# Substitutions in a nanobody against a DUF2007 domain-containing protein

A phenylalanine on a β-strand was the only aromatic residue at the binding site of the target, a DUF2007 domain-containing protein from Eubacteriales. Its neighbours were mostly small or charged. The binder was a nanobody (VHH).

Target sequence: MALKEKALRRLGEKLTAANIPFAAGGEWLRCQLGQFAVYHTFDIVVSSADAARADKVLTKLGMRQEQPAPDGVFRCHYHFDGADVTLLAADVALETSGSAVVLGTSIPLLTESAWDAVAQLLQ

Starting nanobody: QVQLQESGGGLVQAGGSLRLSCKASGITSSDYLMTWYRQAPGKERELVALIFTGGFSTTVDSVKGRFTISRDNVQNTVYLEMNNLKPEDTAVYYCNADIFAPDADYWGQGTQVTVSS

The predicted pose of the binder on its target:
Amino acid sequence: MALKEKALRRLGEKLTAANIPFAAGGEWLRCQLGQFAVYHTFDIVVSSADAARADKVLTKLGMRQEQPAPDGVFRCHYHFDGADVTLLAADVALETSGSAVVLGTSIPLLTESAWDAVAQLLQ
Amino acid sequence: QVQLQESGGGLVQAGGSLRLSCKASGITSSDYLMTWYRQAPGKERELVALIFTGGFSTTVDSVKGRFTISRDNVQNTVYLEMNNLKPEDTAVYYCNADIFAPDADYWGQGTQVTVSS
Repeated sequence: MALKEKALRRLGEKLTAANIPFAAGGEWLRCQLGQFAVYHTFDIVVSSADAARADKVLTKLGMRQEQPAPDGVFRCHYHFDGADVTLLAADVALETSGSAVVLGTSIPLLTESAWDAVAQLLQ
Repeated sequence: QVQLQESGGGLVQAGGSLRLSCKASGITSSDYLMTWYRQAPGKERELVALIFTGGFSTTVDSVKGRFTISRDNVQNTVYLEMNNLKPEDTAVYYCNADIFAPDADYWGQGTQVTVSS
């Protein structure tokens, strides 16, 4: 787990340094809320306008593979530092509630309703 | 050797339309980001629109609703459909291909778009 947390710290530092608003969603968000015990990927959400900048940041960190996604959604997988990360971009408000501190780095957390809106677009 | 060739520029009256094309050759990666930029005289080069291999695209606010970007992955060609053109759209338009493995980007030579009032 420390290696996977190192990946998320590094991701958060790079996105913050690039001034790219982002927030965590998906299984990892549910783990932070105490609803899930296990996660397989870090799901990171940005707005559509920031998709290319965020993708460029993550591509420099590791292996990249764009994934199929519904119209209006960008989905891409990355693997680095032993972790699987999914970038999701869509025309959504990044409404956040608090953050998780990962090895000293603050990772904003989507509200459950904001994540539900993103998840609905993925249907 | 990667090469990008823009075409479709020209002189058009305000309110008119043009379609720009960017044909890529020599790209061996199946996955690359295509972006249109423009540079007006005395201004910095600015992003106009971009499109990922999977078809996800964005346009900047100043051209939203007027410009549409699309791509044909079989022809390795990206299009910029420009409608309701305004004099402030006058610029040299460049396409850029950003290749993820190896990490490199390539630029075309540009195509002039001139919108007369």

All structures and outcomes were computed rather than measured, with effects on binding inferred from modelled interfaces. Numbering runs sequentially along each chain and follows no antibody scheme.

In the starting model, that phenylalanine, target Phe74, met the binder's Phe52 and Phe56, both in CDR2, the second of the nanobody's three recognition loops. CDR1 reached target Arg64, and CDR3 reached target Lys56, Thr59 and Arg64. Each variant was made from the current lead and compared with it, beginning with the starting design.

## Variant 1: F56Y

Binder Phe56 lay against target Ser48, Ala51, Gly72, Val73 and Phe74, and tyrosine added a hydroxyl to its ring. The predicted effect of F56Y on binding was a large impairment. The variant could not be placed reliably on the target, so no contacts were available to explain the loss.

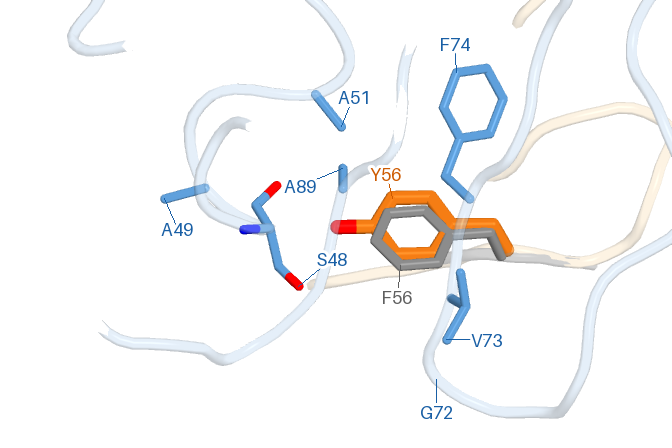
F56Y laid onto the earlier design's pose, with the old side chain in gray, the new one in orange, and target residues including Ser48, Val73 and Phe74 in blue. Dashes in these pictures mark polar contacts in a single prediction; the description keeps to bonds found in a majority of the models.

## Variant 2: F56M

Methionine replaced the same binder ring beside target Val73 and Phe74. With F56M, the binder was expected to bind far less avidly. No trustworthy binding arrangement emerged. Methionine is hydrophobic, but its flexible chain may have been a poor substitute for a broad, flat ring.

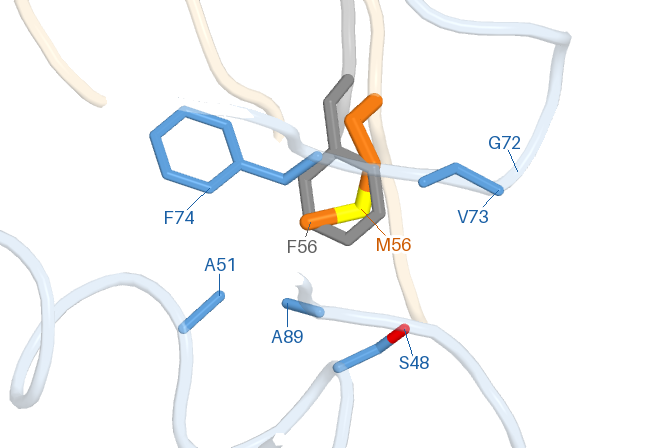
F56M with target Ser48, Ala51, Gly72, Val73, Phe74 and Ala89.

## Variant 3: L50K

Binder Leu50, in CDR2, rested on Ala52 in a target helix and was changed to lysine. With L50K, the modelled hold on the target loosened greatly, and the binder's position became uncertain. Alanine offers only a methyl group, so the lysine's charge may have been left near a surface that could not compensate for it.

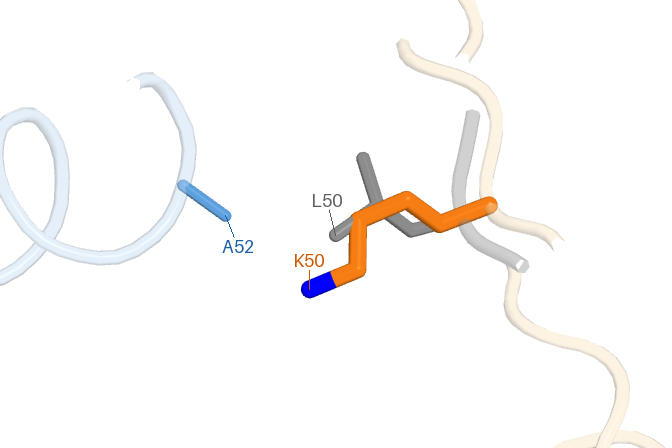
L50K beside target Ala52.

## Variant 4: T58H

Histidine replaced binder Thr58, a CDR2 residue in contact with target Ser48. For T58H, the prediction was a probable improvement in binding. His58 kept that contact and also reached target Ala49, which suggested that the larger ring covered more of the small residues on this helix. The variant became the current lead.

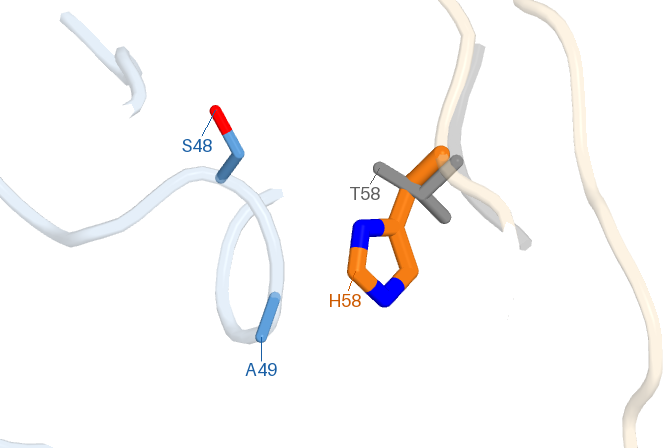
T58H beside target Ser48 and Ala49.

## Variant 5: H58S

The binder's new His58, lying across target Ser48 and Ala49, was exchanged for serine. With H58S, the binder was predicted to bind much less avidly. Ser58 only grazed those residues, probably because it was too short to fill the space beside the helix. Histidine was retained.

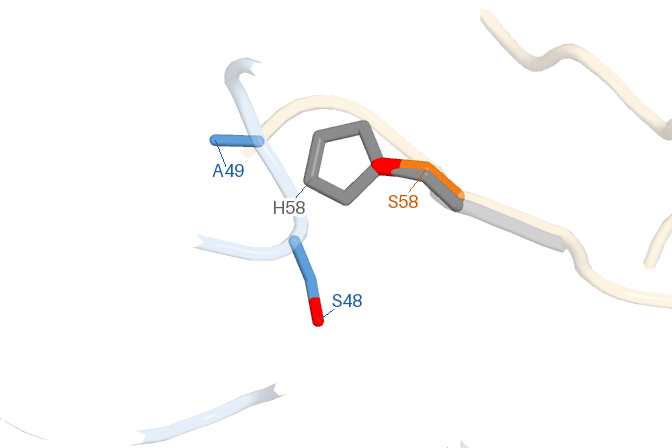
H58S beside target Ser48 and Ala49.

## Variant 6: F52L

Binder Phe52 touched Ala51, Ala52 and Asp55 on the target helix and Phe74 on the strand. Leucine took its place. With F52L, the computed hold on the target weakened sharply, and no dependable model of the complex was obtained. The smaller, branched side chain may have been unable to span helix and strand as the ring had done. Phe52 stayed.

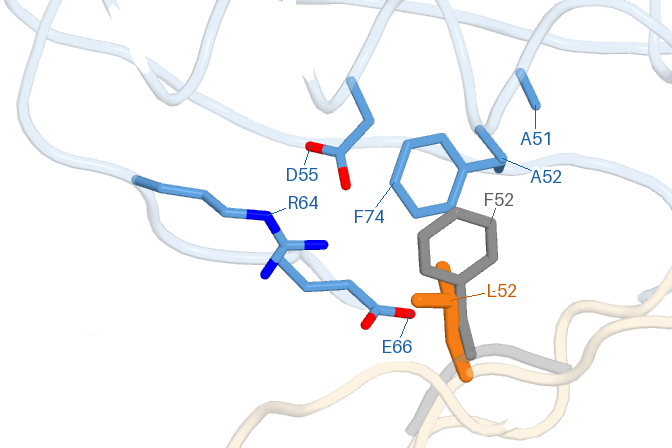
F52L laid onto the earlier design's pose, with target residues including Ala51, Ala52, Asp55 and Phe74.

## Variant 7: D98F

Binder Asp98, in CDR3, formed a salt bridge with target Lys56 and was replaced by uncharged phenylalanine. The modelled effect of D98F was an improvement in binding.

Phe98 lay against Lys56, plausibly using the nonpolar carbon chain that carries a lysine's charge. Elsewhere, binder Phe100 gained contact with target Asp55, while binder Phe56 lost contact with target Ala51, so a small shift in the fit may also have contributed. The current lead now carried T58H+D98F.

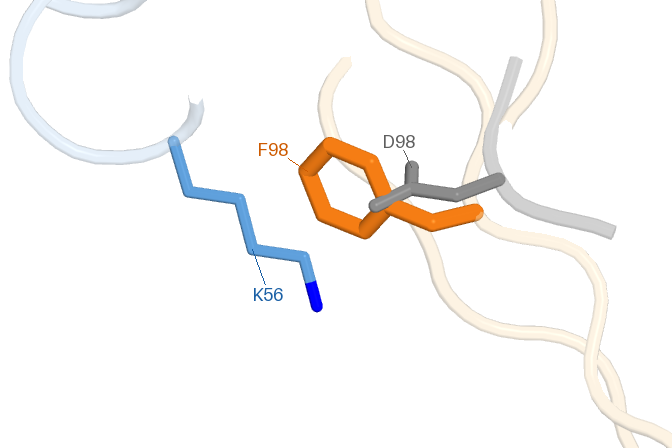
D98F beside target Lys56.

## Variant 8: D31T

Binder Asp31, in CDR1, made a salt bridge with target Arg64 but also sat near the like charge of target Glu66. Threonine made the position neutral. With D31T, the binder was expected to bind less avidly.

Thr31 scarcely reached Arg64. Binder Phe56 regained target Ala51, and binder Lys64 formed a salt bridge with target Asp91, but these gains did not make up the difference. The attraction to Arg64 apparently outweighed any repulsion from Glu66, and Asp31 was kept.

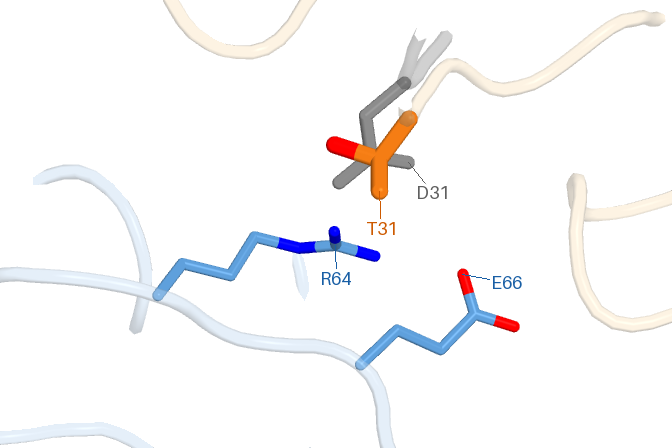
D31T with target Arg64 and Glu66.

## Variant 9: F56R

In the current lead, binder Phe56 touched target Ser48, Gly72, Val73 and Phe74. Arginine put a long, positively charged side chain there. With F56R, the predicted hold on the target loosened greatly, and the binder had no reliable placement. This uncharged patch probably offered little to repay the cost of stripping water from the arginine.

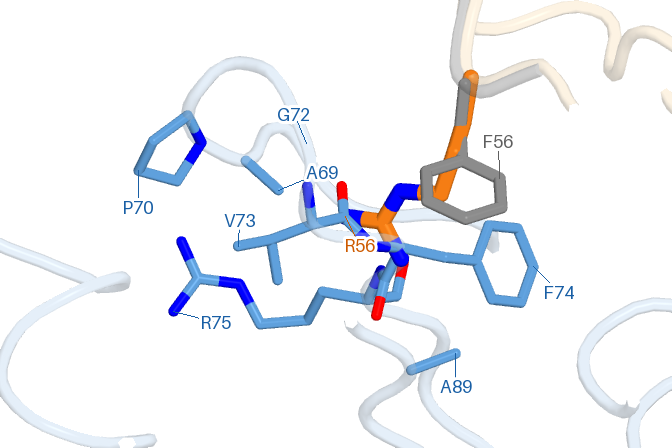
F56R laid onto the earlier design's pose, with target residues including Gly72, Val73, Phe74 and Arg75.

## Variant 10: F56L

Leucine replaced binder Phe56 against the same patch around target Phe74. For F56L, the prediction was a severe impairment of binding. The arrangement of the complex was too uncertain for contacts to be assigned. Together with the methionine result, this suggested that hydrophobicity alone was insufficient, and that the size and flatness of the ring mattered.

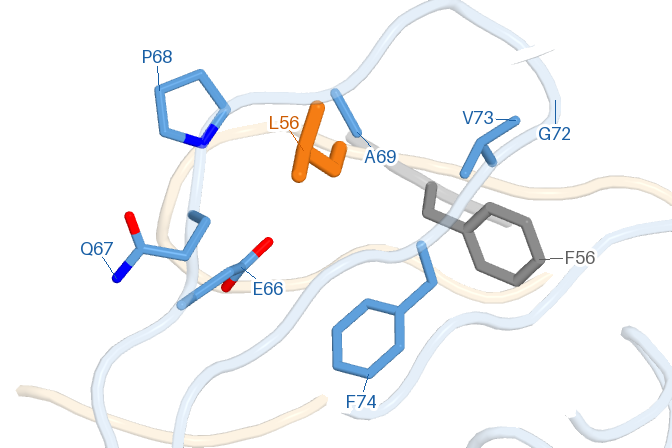
F56L with target residues including Glu66, Pro68, Gly72, Val73 and Phe74.

## Variant 11: F56Y

Tyrosine again replaced binder Phe56, this time in the T58H+D98F background, where the ring met target Ser48, Gly72, Val73 and Phe74. With F56Y, the binder was predicted to bind about as well as before, and the current lead was kept.

Tyr56 held on to Gly72, Val73 and Phe74 but no longer pressed on Ser48, while binder Lys64 gained a salt bridge with target Asp91. The same substitution had fared very poorly in the starting design. The contacts did not explain the contrast, although the substitutions adopted in between may have made the interface more tolerant.

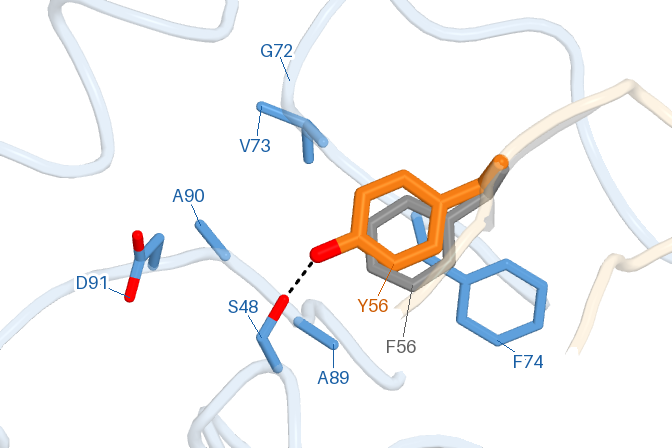
F56Y with target residues including Ser48, Gly72, Val73, Phe74 and Asp91.

## Variant 12: F56W

Tryptophan brought a larger ring system to the place of binder Phe56, between target Ser48 and the stretch from Gly72 to Phe74. With F56W, the modelled hold on the target was essentially unchanged.

Trp56 gained contact with target Ala51 and gave up Gly72, while binder Phe52 lost its own contact with Ala51. The extra bulk seemed to redistribute the packing without improving it, and the substitution was not carried forward.

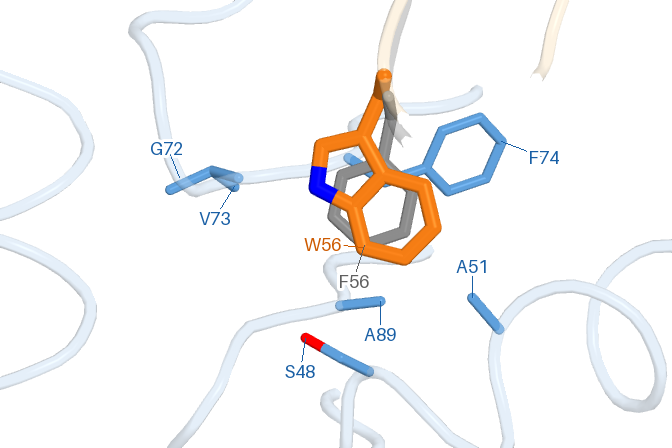
F56W with target Ser48, Ala51, Gly72, Val73, Phe74 and Ala89.

## Variant 13: T53S

Binder Thr53, in CDR2, only brushed target Glu66. Serine kept its hydroxyl and removed its methyl group. For predicted binding, T53S was probably a wash. Ser53 formed a hydrogen bond with Glu66, but that bond may have done little more than replace bonds to water. The current lead kept Thr53.

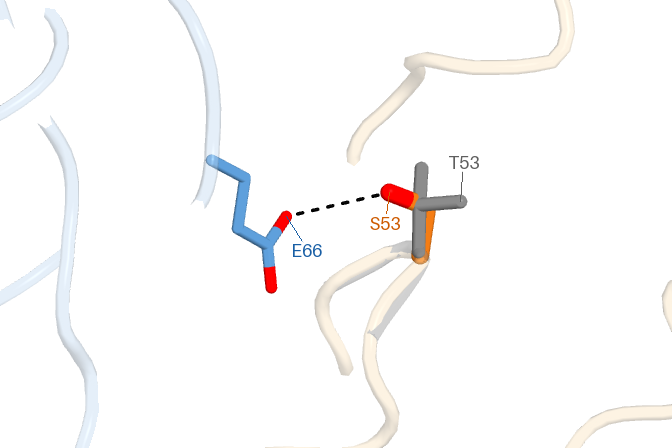
T53S beside target Glu66.

## Variant 14: F56H

Histidine offered a smaller, more polar ring where binder Phe56 touched target Ser48, Gly72, Val73 and Phe74. With F56H, the binder was expected to bind less avidly. His56 hydrogen-bonded to Ser48 and lay against Val73 and Phe74, but lost Gly72. The new bond apparently did not compensate for the reduced nonpolar surface, and Phe56 remained.

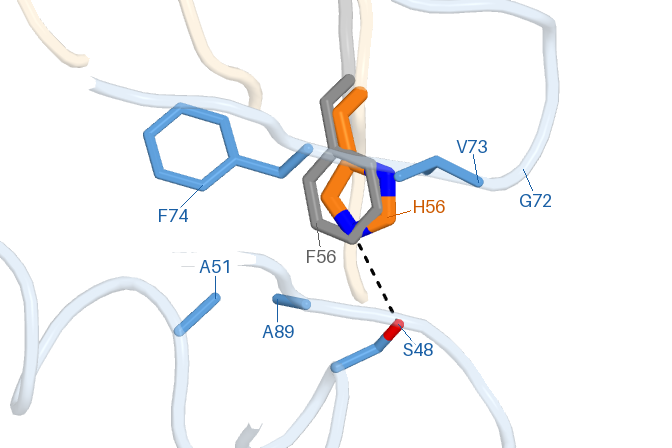
F56H with target Ser48, Ala51, Gly72, Val73, Phe74 and Ala89.

## Variant 15: F100Y

Binder Phe100, in CDR3, rested against target Asp55, Thr59 and Arg64, and tyrosine added a hydroxyl at its tip. With F100Y, the computed hold on the target tightened.

Tyr100 preserved the ring's contacts and added hydrogen bonds to Asp55 and Arg64. A hydroxyl can both donate and accept hydrogen bonds, which probably suited a position between an acidic and a basic side chain. The current lead became T58H+D98F+F100Y.

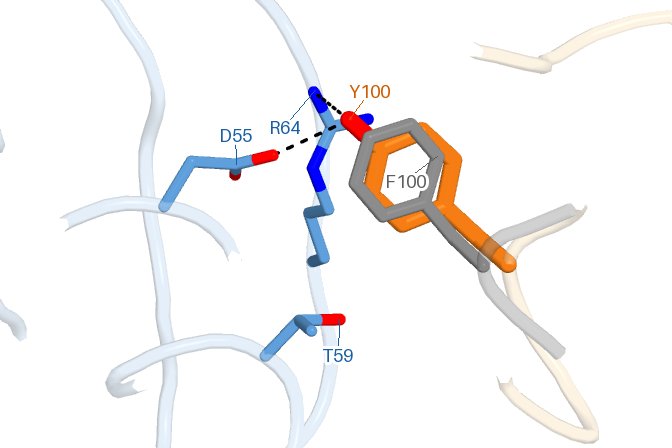
F100Y with target Asp55, Thr59 and Arg64.

## Variant 16: F98S

Binder Phe98, which lay against target Lys56, was changed to serine. The predicted effect of F98S was an impairment of binding. Ser98 made no lasting contact with the target, presumably because it had neither the charge of aspartate nor the reach of phenylalanine. Phe98 was retained.

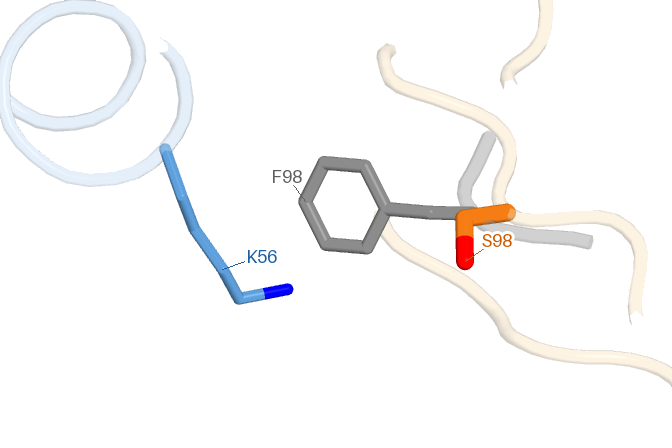
F98S beside target Lys56.

## The final design: T58H+D98F+F100Y

The best design overall carried T58H+D98F+F100Y. It was predicted to bind far better than the starting nanobody, and its interface was modelled with confidence.

Final sequence: QVQLQESGGGLVQAGGSLRLSCKASGITSSDYLMTWYRQAPGKERELVALIFTGGFSHTVDSVKGRFTISRDNVQNTVYLEMNNLKPEDTAVYYCNAFIYAPDADYWGQGTQVTVSS

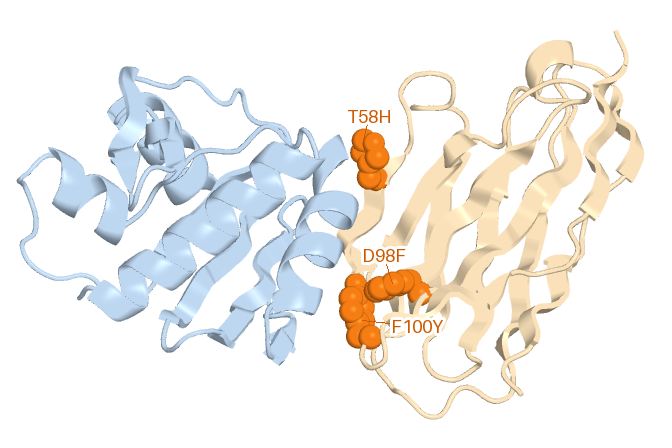
The whole final complex, with the target in pale blue, the binder in pale orange, and the side chains changed by T58H+D98F+F100Y as orange spheres.

## What this target wants from a binder

The predictions favored an aromatic core in CDR2, with binder Phe52 and Phe56 gathered around target Phe74. Position 56 did best with a large, mostly nonpolar ring. Tyrosine and tryptophan matched phenylalanine in the T58H+D98F background, although tyrosine was very costly in the starting design. Along the target helix, the models favored nonpolar binder Leu50 against Ala52, and binder His58, which was large enough to cover Ser48 and Ala49.

The target's charged residues favored different kinds of partner. Target Lys56 was better served by the ring of binder Phe98 than by a salt bridge, whereas target Arg64 favored keeping its salt bridge with binder Asp31. Binder Tyr100 combined packing with hydrogen bonds to target Asp55 and Arg64. The backbone of binder Gly54 hydrogen-bonded to target Glu66 in both the starting and final designs, but that position was never varied.

The predictions argued against lysine at binder position 50, leucine at 52, and methionine, leucine, arginine or histidine at 56. They also disfavored shrinking 58 or 98 to serine and neutralizing 31 with threonine. A new hydrogen bond was not enough by itself, and the favored substitutions all kept or extended side-chain packing against the target.